Biochemist: The target is the antibiotic biosynthesis monooxygenase from Desulfobacteraceae, and the binder is a 71-residue minibinder.
Target sequence: MKISAVTVRVKKTFVNDFIEASKIHQADTVKEEGNLRFDFLQSLDDPTLFLFYEAYKSQADIEIHRKADSYRSWREAVDPWMSVPRVGVGYRAVAPDEGESFGYP
Starting binder sequence: GSEEIKSEIERIIQMLSEEYIKAMLELSELEQIAKEEGDEEKEKKARELKRQVMKAFLAAIMRLNKLRSQN

The two are predicted to dock like this:
């Protein structure tokens, strides 16, 4: 299982647009067989700061996600709105345990 | 050939993306002006128009990306 947190900062004038586009992206991503979780979160303190909390069955499933037409389309729509490059950090599950506990109920 | 088709698709994607960016910037300016004026109706309309433009762009780009991936 592969877990990551991807931080995105967006230009202020595109915050609402980023939310709308990324809700579509989230809905598409969770349909992927290899995806276990794809949470889209906004900072309470800084409305321009977002987090994608992601879990995939394997590294191969992450590569499938990155090659997906829906992913490419989302990137093309939102990349101009990012104020800095995205930052992704990998994580190991400590709690809860791996498997269905990391997926949606 | 399929390389020539892929290259043309990439060019079309670039052109659409440029028009998309321009449209979204113009609508964001209208939204900001309406907000500063306290015109809630115009602000709401500008947001709805941006949503419609974004959805149309995503639909078009999705089709073009699929064609590019197949060639």
């Amino acid at each position: 299982m592969k877990i990551s947190a991807v931080t995105v900062r967006v230009k202020k004038t595109f915050v609402n647009d980023f939310i709308e586009a990324s809700k579509i992206h989230q809905a598409d991503t969770v349909k992927e067989e290899g995806n276990l979780r794809f949470d889209f979160l906004q900072s309470l303190d800084d409305p321009t700061l977002f987090l994608f909390y992601e879990a995939y069955k394997s590294q191969a499933d992450i590569e499938i996600h990155r090659k997906a037409d829906s992913y490419r389309s989302w990137r093309e729509a939102v990349d101009p709105w990012m104020s800095v490059p995205r930052v992704g950090v990998g994580y190991r599950a400590v709690a809860p345990d791996e498997g269905e506990s990391f997926g949606y109920p | 050939g399929s390389e020539e088709i892929k290259s043309e698709i990439e060019r079309i994607i670039q052109m659409l993306s440029e028009e998309y960016i321009k449209a979204m910037l113009e609508l964001s300016e209208l939204e900001q002006i309406a907000k500063e004026e306290g015109d809630e109706e115009k602000e709401k309309k500008a947001r709805e128009l941006k949503r419609q433009v974004m959805k149309a762009f995503l639909a078009a780009i999705m089709r073009l990306n699929k064609l590019r991936s197949q060639n």
Every structure and every verdict on binding discussed here comes from a structure prediction model; no assay has measured any of it. The first mutation is E31D, in helix 1 of the binder. What does it do?

Structural biologist: It is predicted to be tolerated, with affinity about unchanged, so the starting design stays the running best. Binder Glu31 makes only slight contact with target Asn16, and Asp31 makes no lasting contact. The acid is kept and merely shortened, at a position that probably contributes little. Binder Arg51 now packs against target Glu20, without a visible gain.

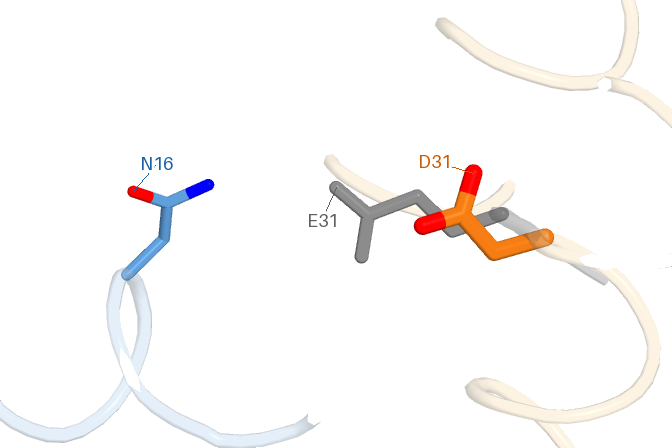
Close-up of E31D near target Asn16, with the old side chain in gray, the new one in orange and the target's residues in blue. Dashes in these pictures mark polar contacts in a single prediction; the text counts only contacts that most of the models share.

Biochemist: Next is M62R, in helix 2.

Structural biologist: This mutant is a poorer predicted binder, and Met62 is kept. Met62 lies against target Asp69 and Ser70. With Arg62 the model no longer places the binder with confidence, so no new contacts can be read. An arginine might be expected to like Asp69, but swapping a flexible, uncharged side chain for a charged one appears to cost more than that attraction returns.

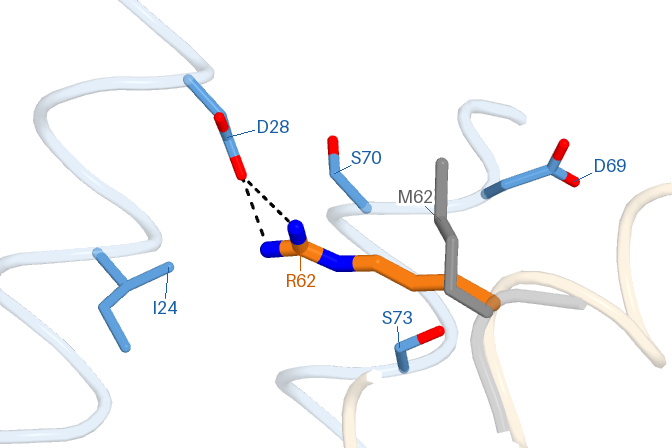
Close-up of M62R with target residues Ile24, Asp28, Asp69, Ser70 and Ser73.

Biochemist: Then two neighbours in helix 1 change together: M24W and L25R.

Structural biologist: The pair is predicted to be strongly damaging, and neither mutation is carried forward. Met24 packs on target Asp17 and Trp81, and Leu25 on target Phe14. The double mutant has no reliable predicted placement. A bulkier ring at 24 and a charge facing Phe14 at 25 are both plausible culprits, but nothing here separates them.

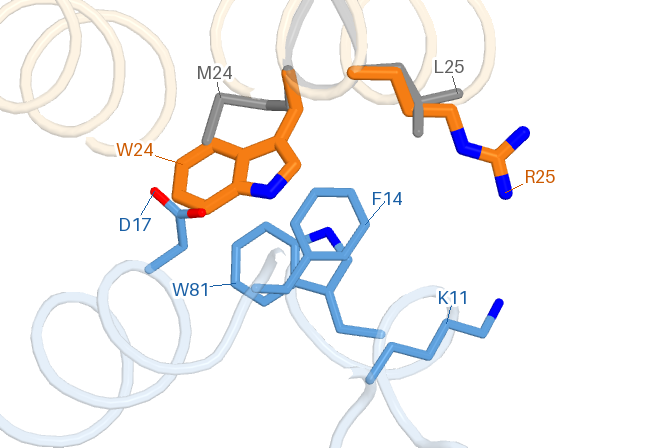
Close-up of M24W and L25R, laid onto the earlier design's pose, with target residues Lys11, Phe14, Asp17 and Trp81.

Biochemist: What about M54K, in helix 2?

Structural biologist: It is expected to reduce affinity greatly, so Met54 remains. Met54 rests on target Glu20 and Ala21, and the model loses confidence in the complex once lysine replaces it. Glu20 could in principle attract a lysine, yet the likelier story is that a charged group is costly where a nonpolar side chain covers Ala21.

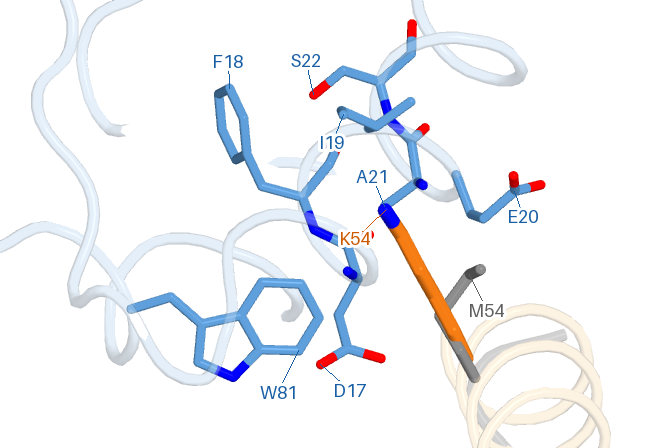
Close-up of M54K, laid onto the earlier design's pose, with target residues Asp17, Phe18, Ile19, Glu20, Ala21, Ser22 and Trp81.

Biochemist: Further along helix 2, consider S69Y.

Structural biologist: The predicted effect is strongly negative, and the running best is unchanged. Ser69 hydrogen-bonds to target Asp69. The tyrosine mutant gives no dependable pose, so the fate of that bond can't be followed. Tyrosine also carries a hydroxyl, which suggests that its size, rather than a lack of polarity, is the problem.

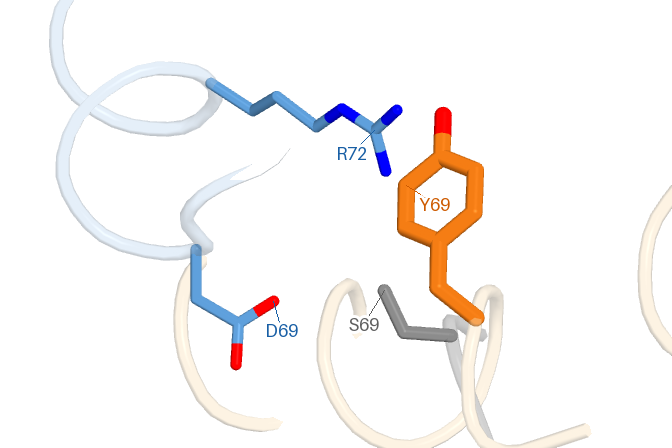
Close-up of S69Y with target residues Asp69 and Arg72.

Biochemist: The next mutant combines Y20I in helix 1 with M54N in helix 2.

Structural biologist: Together they are predicted to be badly damaging, and both are dropped. Tyr20 packs on target Ala77 and Trp81 and hydrogen-bonds to the backbone of Ala77; Met54 covers Glu20 and Ala21. The model finds no trustworthy arrangement for the double mutant. Losing an aromatic ring beside Trp81 and placing a polar amide by Ala21 could each hurt, but the shares are unknown.

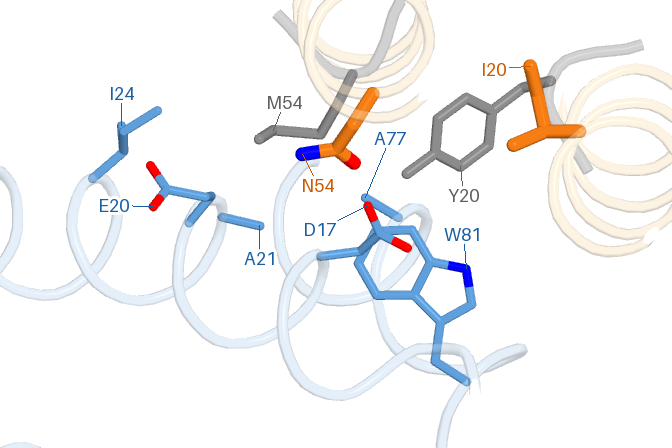
Close-up of Y20I and M54N with target residues Asp17, Glu20, Ala21, Ile24, Ala77 and Trp81.

Biochemist: Another pair, both in helix 2: L58N and R68Q.

Structural biologist: This one is a poorer predicted binder, so Leu58 and Arg68 stay. Leu58 packs on target Ala77. Arg68 forms a salt bridge with target Glu76, though it also sits near the like-charged Arg72. The mutant's pose is too uncertain to read. The pair removes a nonpolar contact and a charge at once, and either loss may matter.

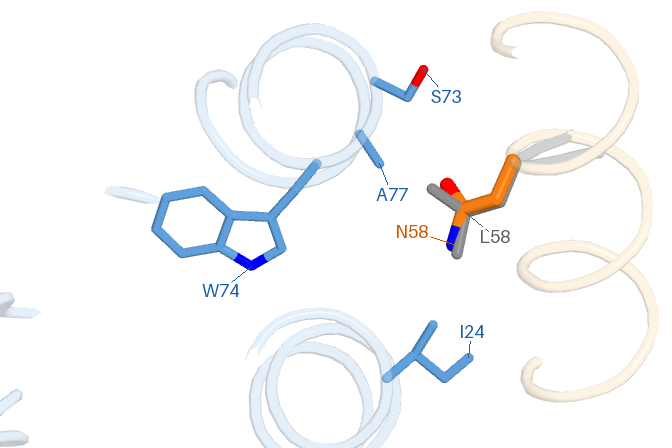
Close-up of L58N, laid onto the earlier design's pose, with target residues Ile24, Ser73, Trp74 and Ala77.

Biochemist: Back in helix 1, how does I21Q fare?

Structural biologist: It is predicted to be advantageous, and I21Q is carried forward in a new running best. Ile21 only packs on target Pro80. Gln21 keeps that packing and adds hydrogen bonds to Trp81 and to the backbone of Ala77. Nearby, binder Ile13 and Ser17 pick up contacts with Glu76, while Tyr20 gives up its bond to the Ala77 backbone, Leu25 its packing on Phe14 and Asn65 its bond to Glu76. The likely benefit is that an amide can use polar groups that isoleucine cannot.

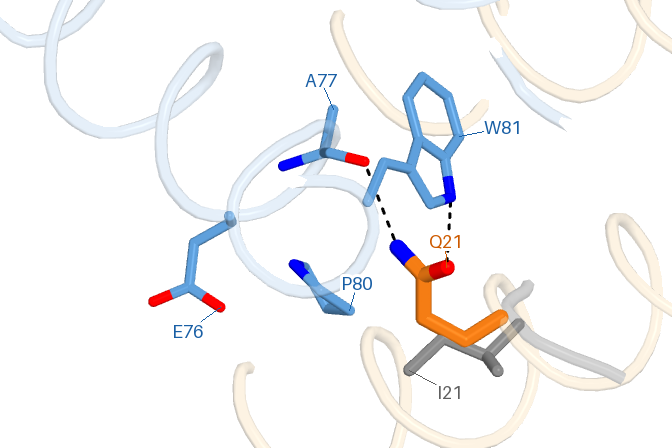
Close-up of I21Q with target residues Glu76, Ala77, Pro80 and Trp81.

Biochemist: On that new background, K50E reverses a charge in helix 2.

Structural biologist: It is predicted to be severely damaging, and Lys50 is retained. Lys50 packs on target Asp17 and forms a salt bridge with it. No confident complex is predicted for the glutamate version. The simplest inference is electrostatic: an attraction is replaced by two negative charges facing each other.

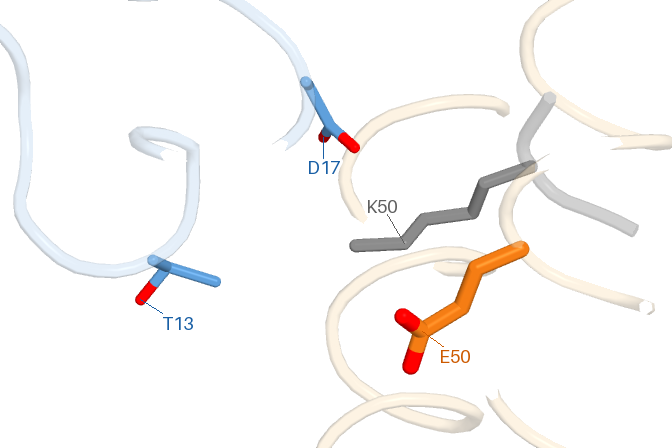
Close-up of K50E with target residues Thr13 and Asp17.

Biochemist: F57Y adds just a hydroxyl, also in helix 2. Is that harmless?

Structural biologist: No, it is expected to reduce affinity, and Phe57 stays. Phe57 packs on target Glu76 and Ala77, whereas Tyr57 keeps only Ala77. Binder Ile13 and Ser17 also lose their contacts with Glu76, and the hydrogen bond from the backbone of Met62 to Ser73 disappears. The spot may have little room for a larger, more polar ring.

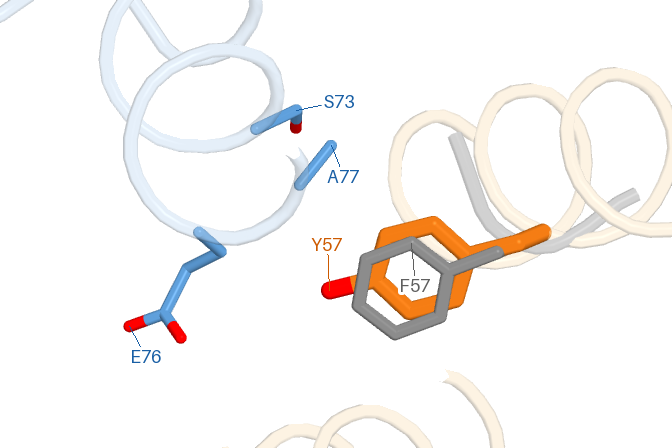
Close-up of F57Y with target residues Ser73, Glu76 and Ala77.

Biochemist: Now I13K in helix 1 together with R68Y in helix 2.

Structural biologist: The predicted effect is strongly negative, and neither is kept. Ile13 packs on target Glu76, but Lys13 hardly meets it, despite the opposite charge. Arg68 sits near Arg72, and Tyr68 finds no stable partner. Binder Ile61, Asn65 and Lys66 gain packing, while Asn65 loses its hydrogen bond to Ser73. These changes don't clearly account for so large a drop, nor do they show which mutation causes it.

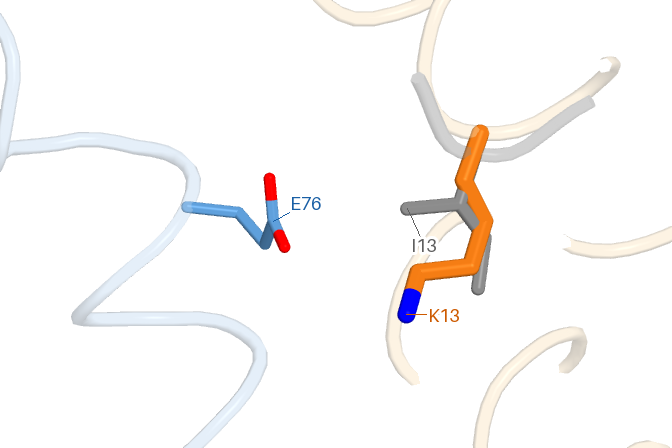
Close-up of I13K with target residue Glu76.

Biochemist: I61A trims a side chain in helix 2. What happens?

Structural biologist: This is a better predicted binder, and I61A joins I21Q in the running best. Both Ile61 and Ala61 pack on target Ser73, so the direct contact survives the trimming. Around it, Asn65 now hydrogen-bonds to Glu76 and Ser69 to Asp69, while Ser17 loses its bond to Glu76. A smaller side chain may let the neighbouring polar groups reach their partners more easily.

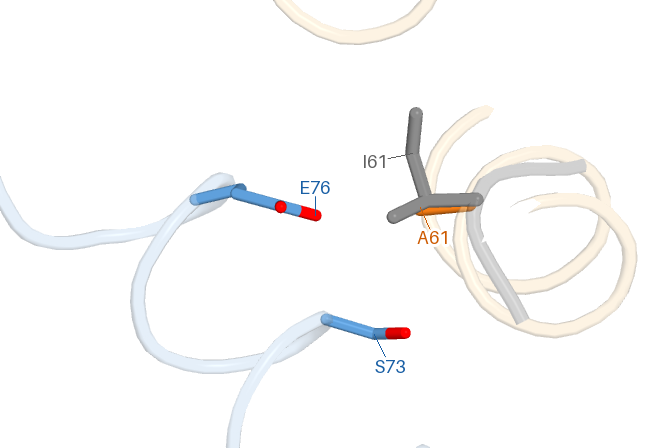
Close-up of I61A with target residues Ser73 and Glu76.

Biochemist: Position 62 comes up again, this time as M62K.

Structural biologist: The mutant is predicted to bind less well, and methionine stays. Met62 packs on target Asp69 and Ser70, and its backbone hydrogen-bonds to Ser73. Lys62 touches only Asp69, and the bonds from Asn65 to Glu76 and from Ser69 to Asp69 vanish too. As with arginine, a positive charge near Asp69 doesn't seem to repay the loss of methionine's uncharged contact.

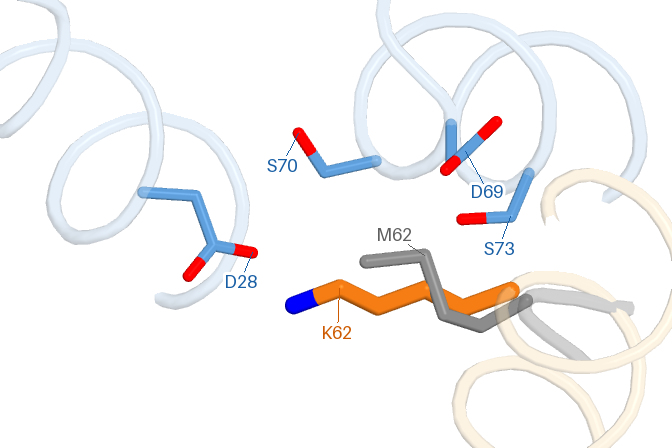
Close-up of M62K with target residues Asp28, Asp69, Ser70 and Ser73.

Biochemist: Next, S17V in helix 1 is paired with S69D in helix 2.

Structural biologist: The combination is predicted to be damaging, so both serines remain. Val17 packs on target Glu76, which Ser17 only grazes. Asp69 of the binder gains a salt bridge with target Arg72, but it replaces serine's hydrogen bond to target Asp69 with a clash of like charges. Elsewhere, Leu58 leaves Ala77 and Asn65 loses its bond to Ser73. The repulsion is a reasonable suspect, though the pairing leaves it unproven.

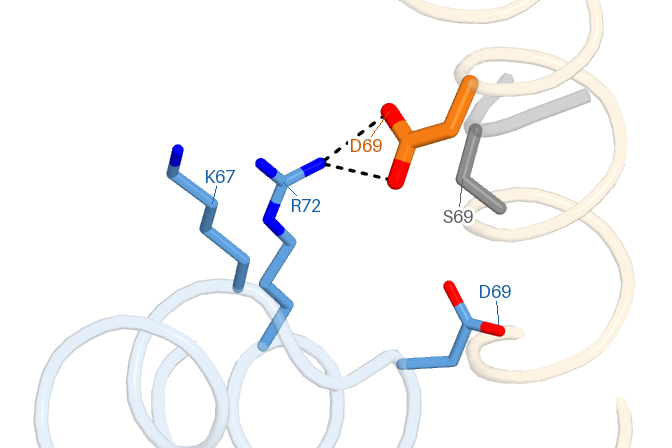
Close-up of S69D with target residues Lys67, Asp69 and Arg72.

Biochemist: And N65H, in helix 2?

Structural biologist: It makes little predicted difference, so Asn65 is kept. Asn65 packs on target Asp69 and hydrogen-bonds to Ser73 and Glu76. His65 trades those bonds for packing on Asp69 and Arg72. Leu58 gains contacts with Ile24 and Ser73, while Arg51's salt bridge with Glu20 and Ser69's bond to Asp69 are lost. Gains and losses seem roughly to cancel.

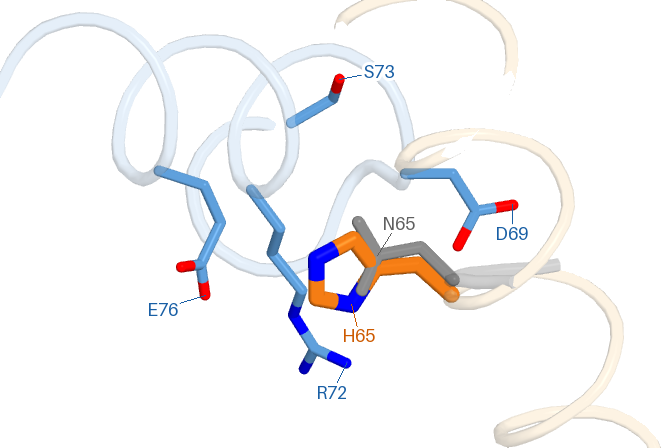
Close-up of N65H with target residues Asp69, Arg72, Ser73 and Glu76.

Biochemist: Position 57 is tested once more, with F57W.

Structural biologist: Affinity is expected to fall sharply, and Phe57 holds its place. Its packing on target Glu76 and Ala77 can't be traced in the mutant, which has no credible pose. Since tyrosine is also predicted to be worse here, rings larger than phenylalanine seem a poor fit.

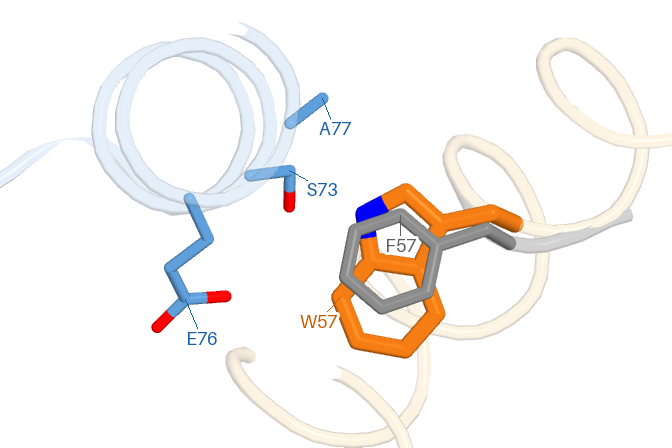
Close-up of F57W with target residues Ser73, Glu76 and Ala77.

Biochemist: Finally, Y20F in helix 1 and M54V in helix 2 change together, at two positions seen before.

Structural biologist: The pair is predicted to be advantageous, and both mutations are carried forward. Phe20 keeps the packing on target Ala77 and Trp81 but gives up tyrosine's hydrogen bond to the Ala77 backbone. Val54 still packs on Ala21, though no longer on Glu20. Leu58 shifts from Ala77 to Ala21 and Ile24. Both replacements stay nonpolar where they pack, which may be why they are accepted, but the credit can't be divided.

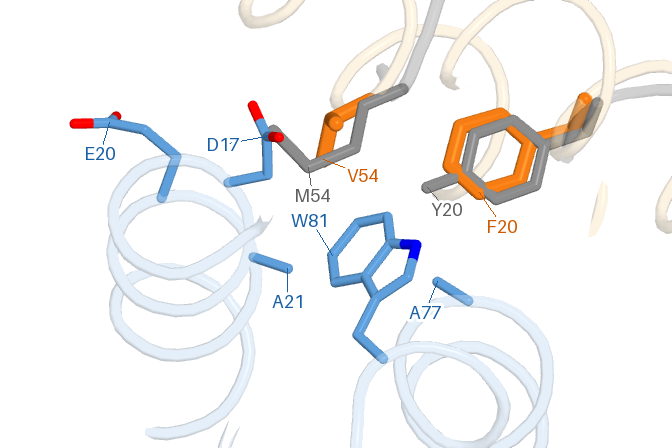
Close-up of Y20F and M54V with target residues Asp17, Glu20, Ala21, Ala77 and Trp81.

Biochemist: So which design is the overall best?

Structural biologist: The last running best, which carries Y20F, I21Q, M54V and I61A. It is predicted to be a far better binder than the starting design.
Final binder sequence: GSEEIKSEIERIIQMLSEEFQKAMLELSELEQIAKEEGDEEKEKKARELKRQVVKAFLAAAMRLNKLRSQN

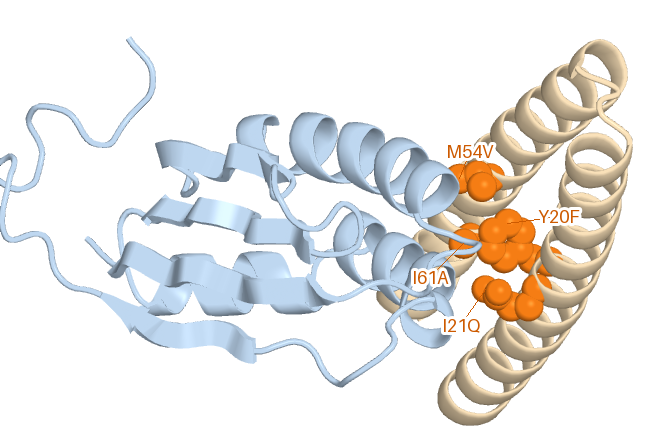
The whole final complex, with the target in pale blue, the binder in pale orange and the side chains that differ from the start as orange spheres.

Biochemist: What does this target want from a binder?

Structural biologist: The predictions favor two helices with a nonpolar core and well-placed polar contacts around it. In helix 1, they favor an aromatic ring at 20, against Ala77 and Trp81, and glutamine at 21, which packs on Pro80 and hydrogen-bonds. Met24 and Leu25 are best left alone, though they were only changed together.

In helix 2, Lys50 should keep its positive charge to face Asp17. Position 54 favors a nonpolar side chain beside Ala21: lysine fails there on its own, while asparagine and valine were judged only in pairs. Phenylalanine suits 57 better than tyrosine or tryptophan, alanine suits 61 better than isoleucine, and methionine suits 62 better than lysine or arginine. Position 65 accepts asparagine or histidine.

Serine is the safe choice at 69, near Asp69: tyrosine is strongly disfavored, and aspartate is suspect, though tested only alongside S17V. Leu58 and Arg68 also look worth keeping, with less certainty, because their changes came in pairs. Above all, avoid a negative charge facing Asp17, oversized rings at 57, and the assumption that a positive charge near an acidic residue must help.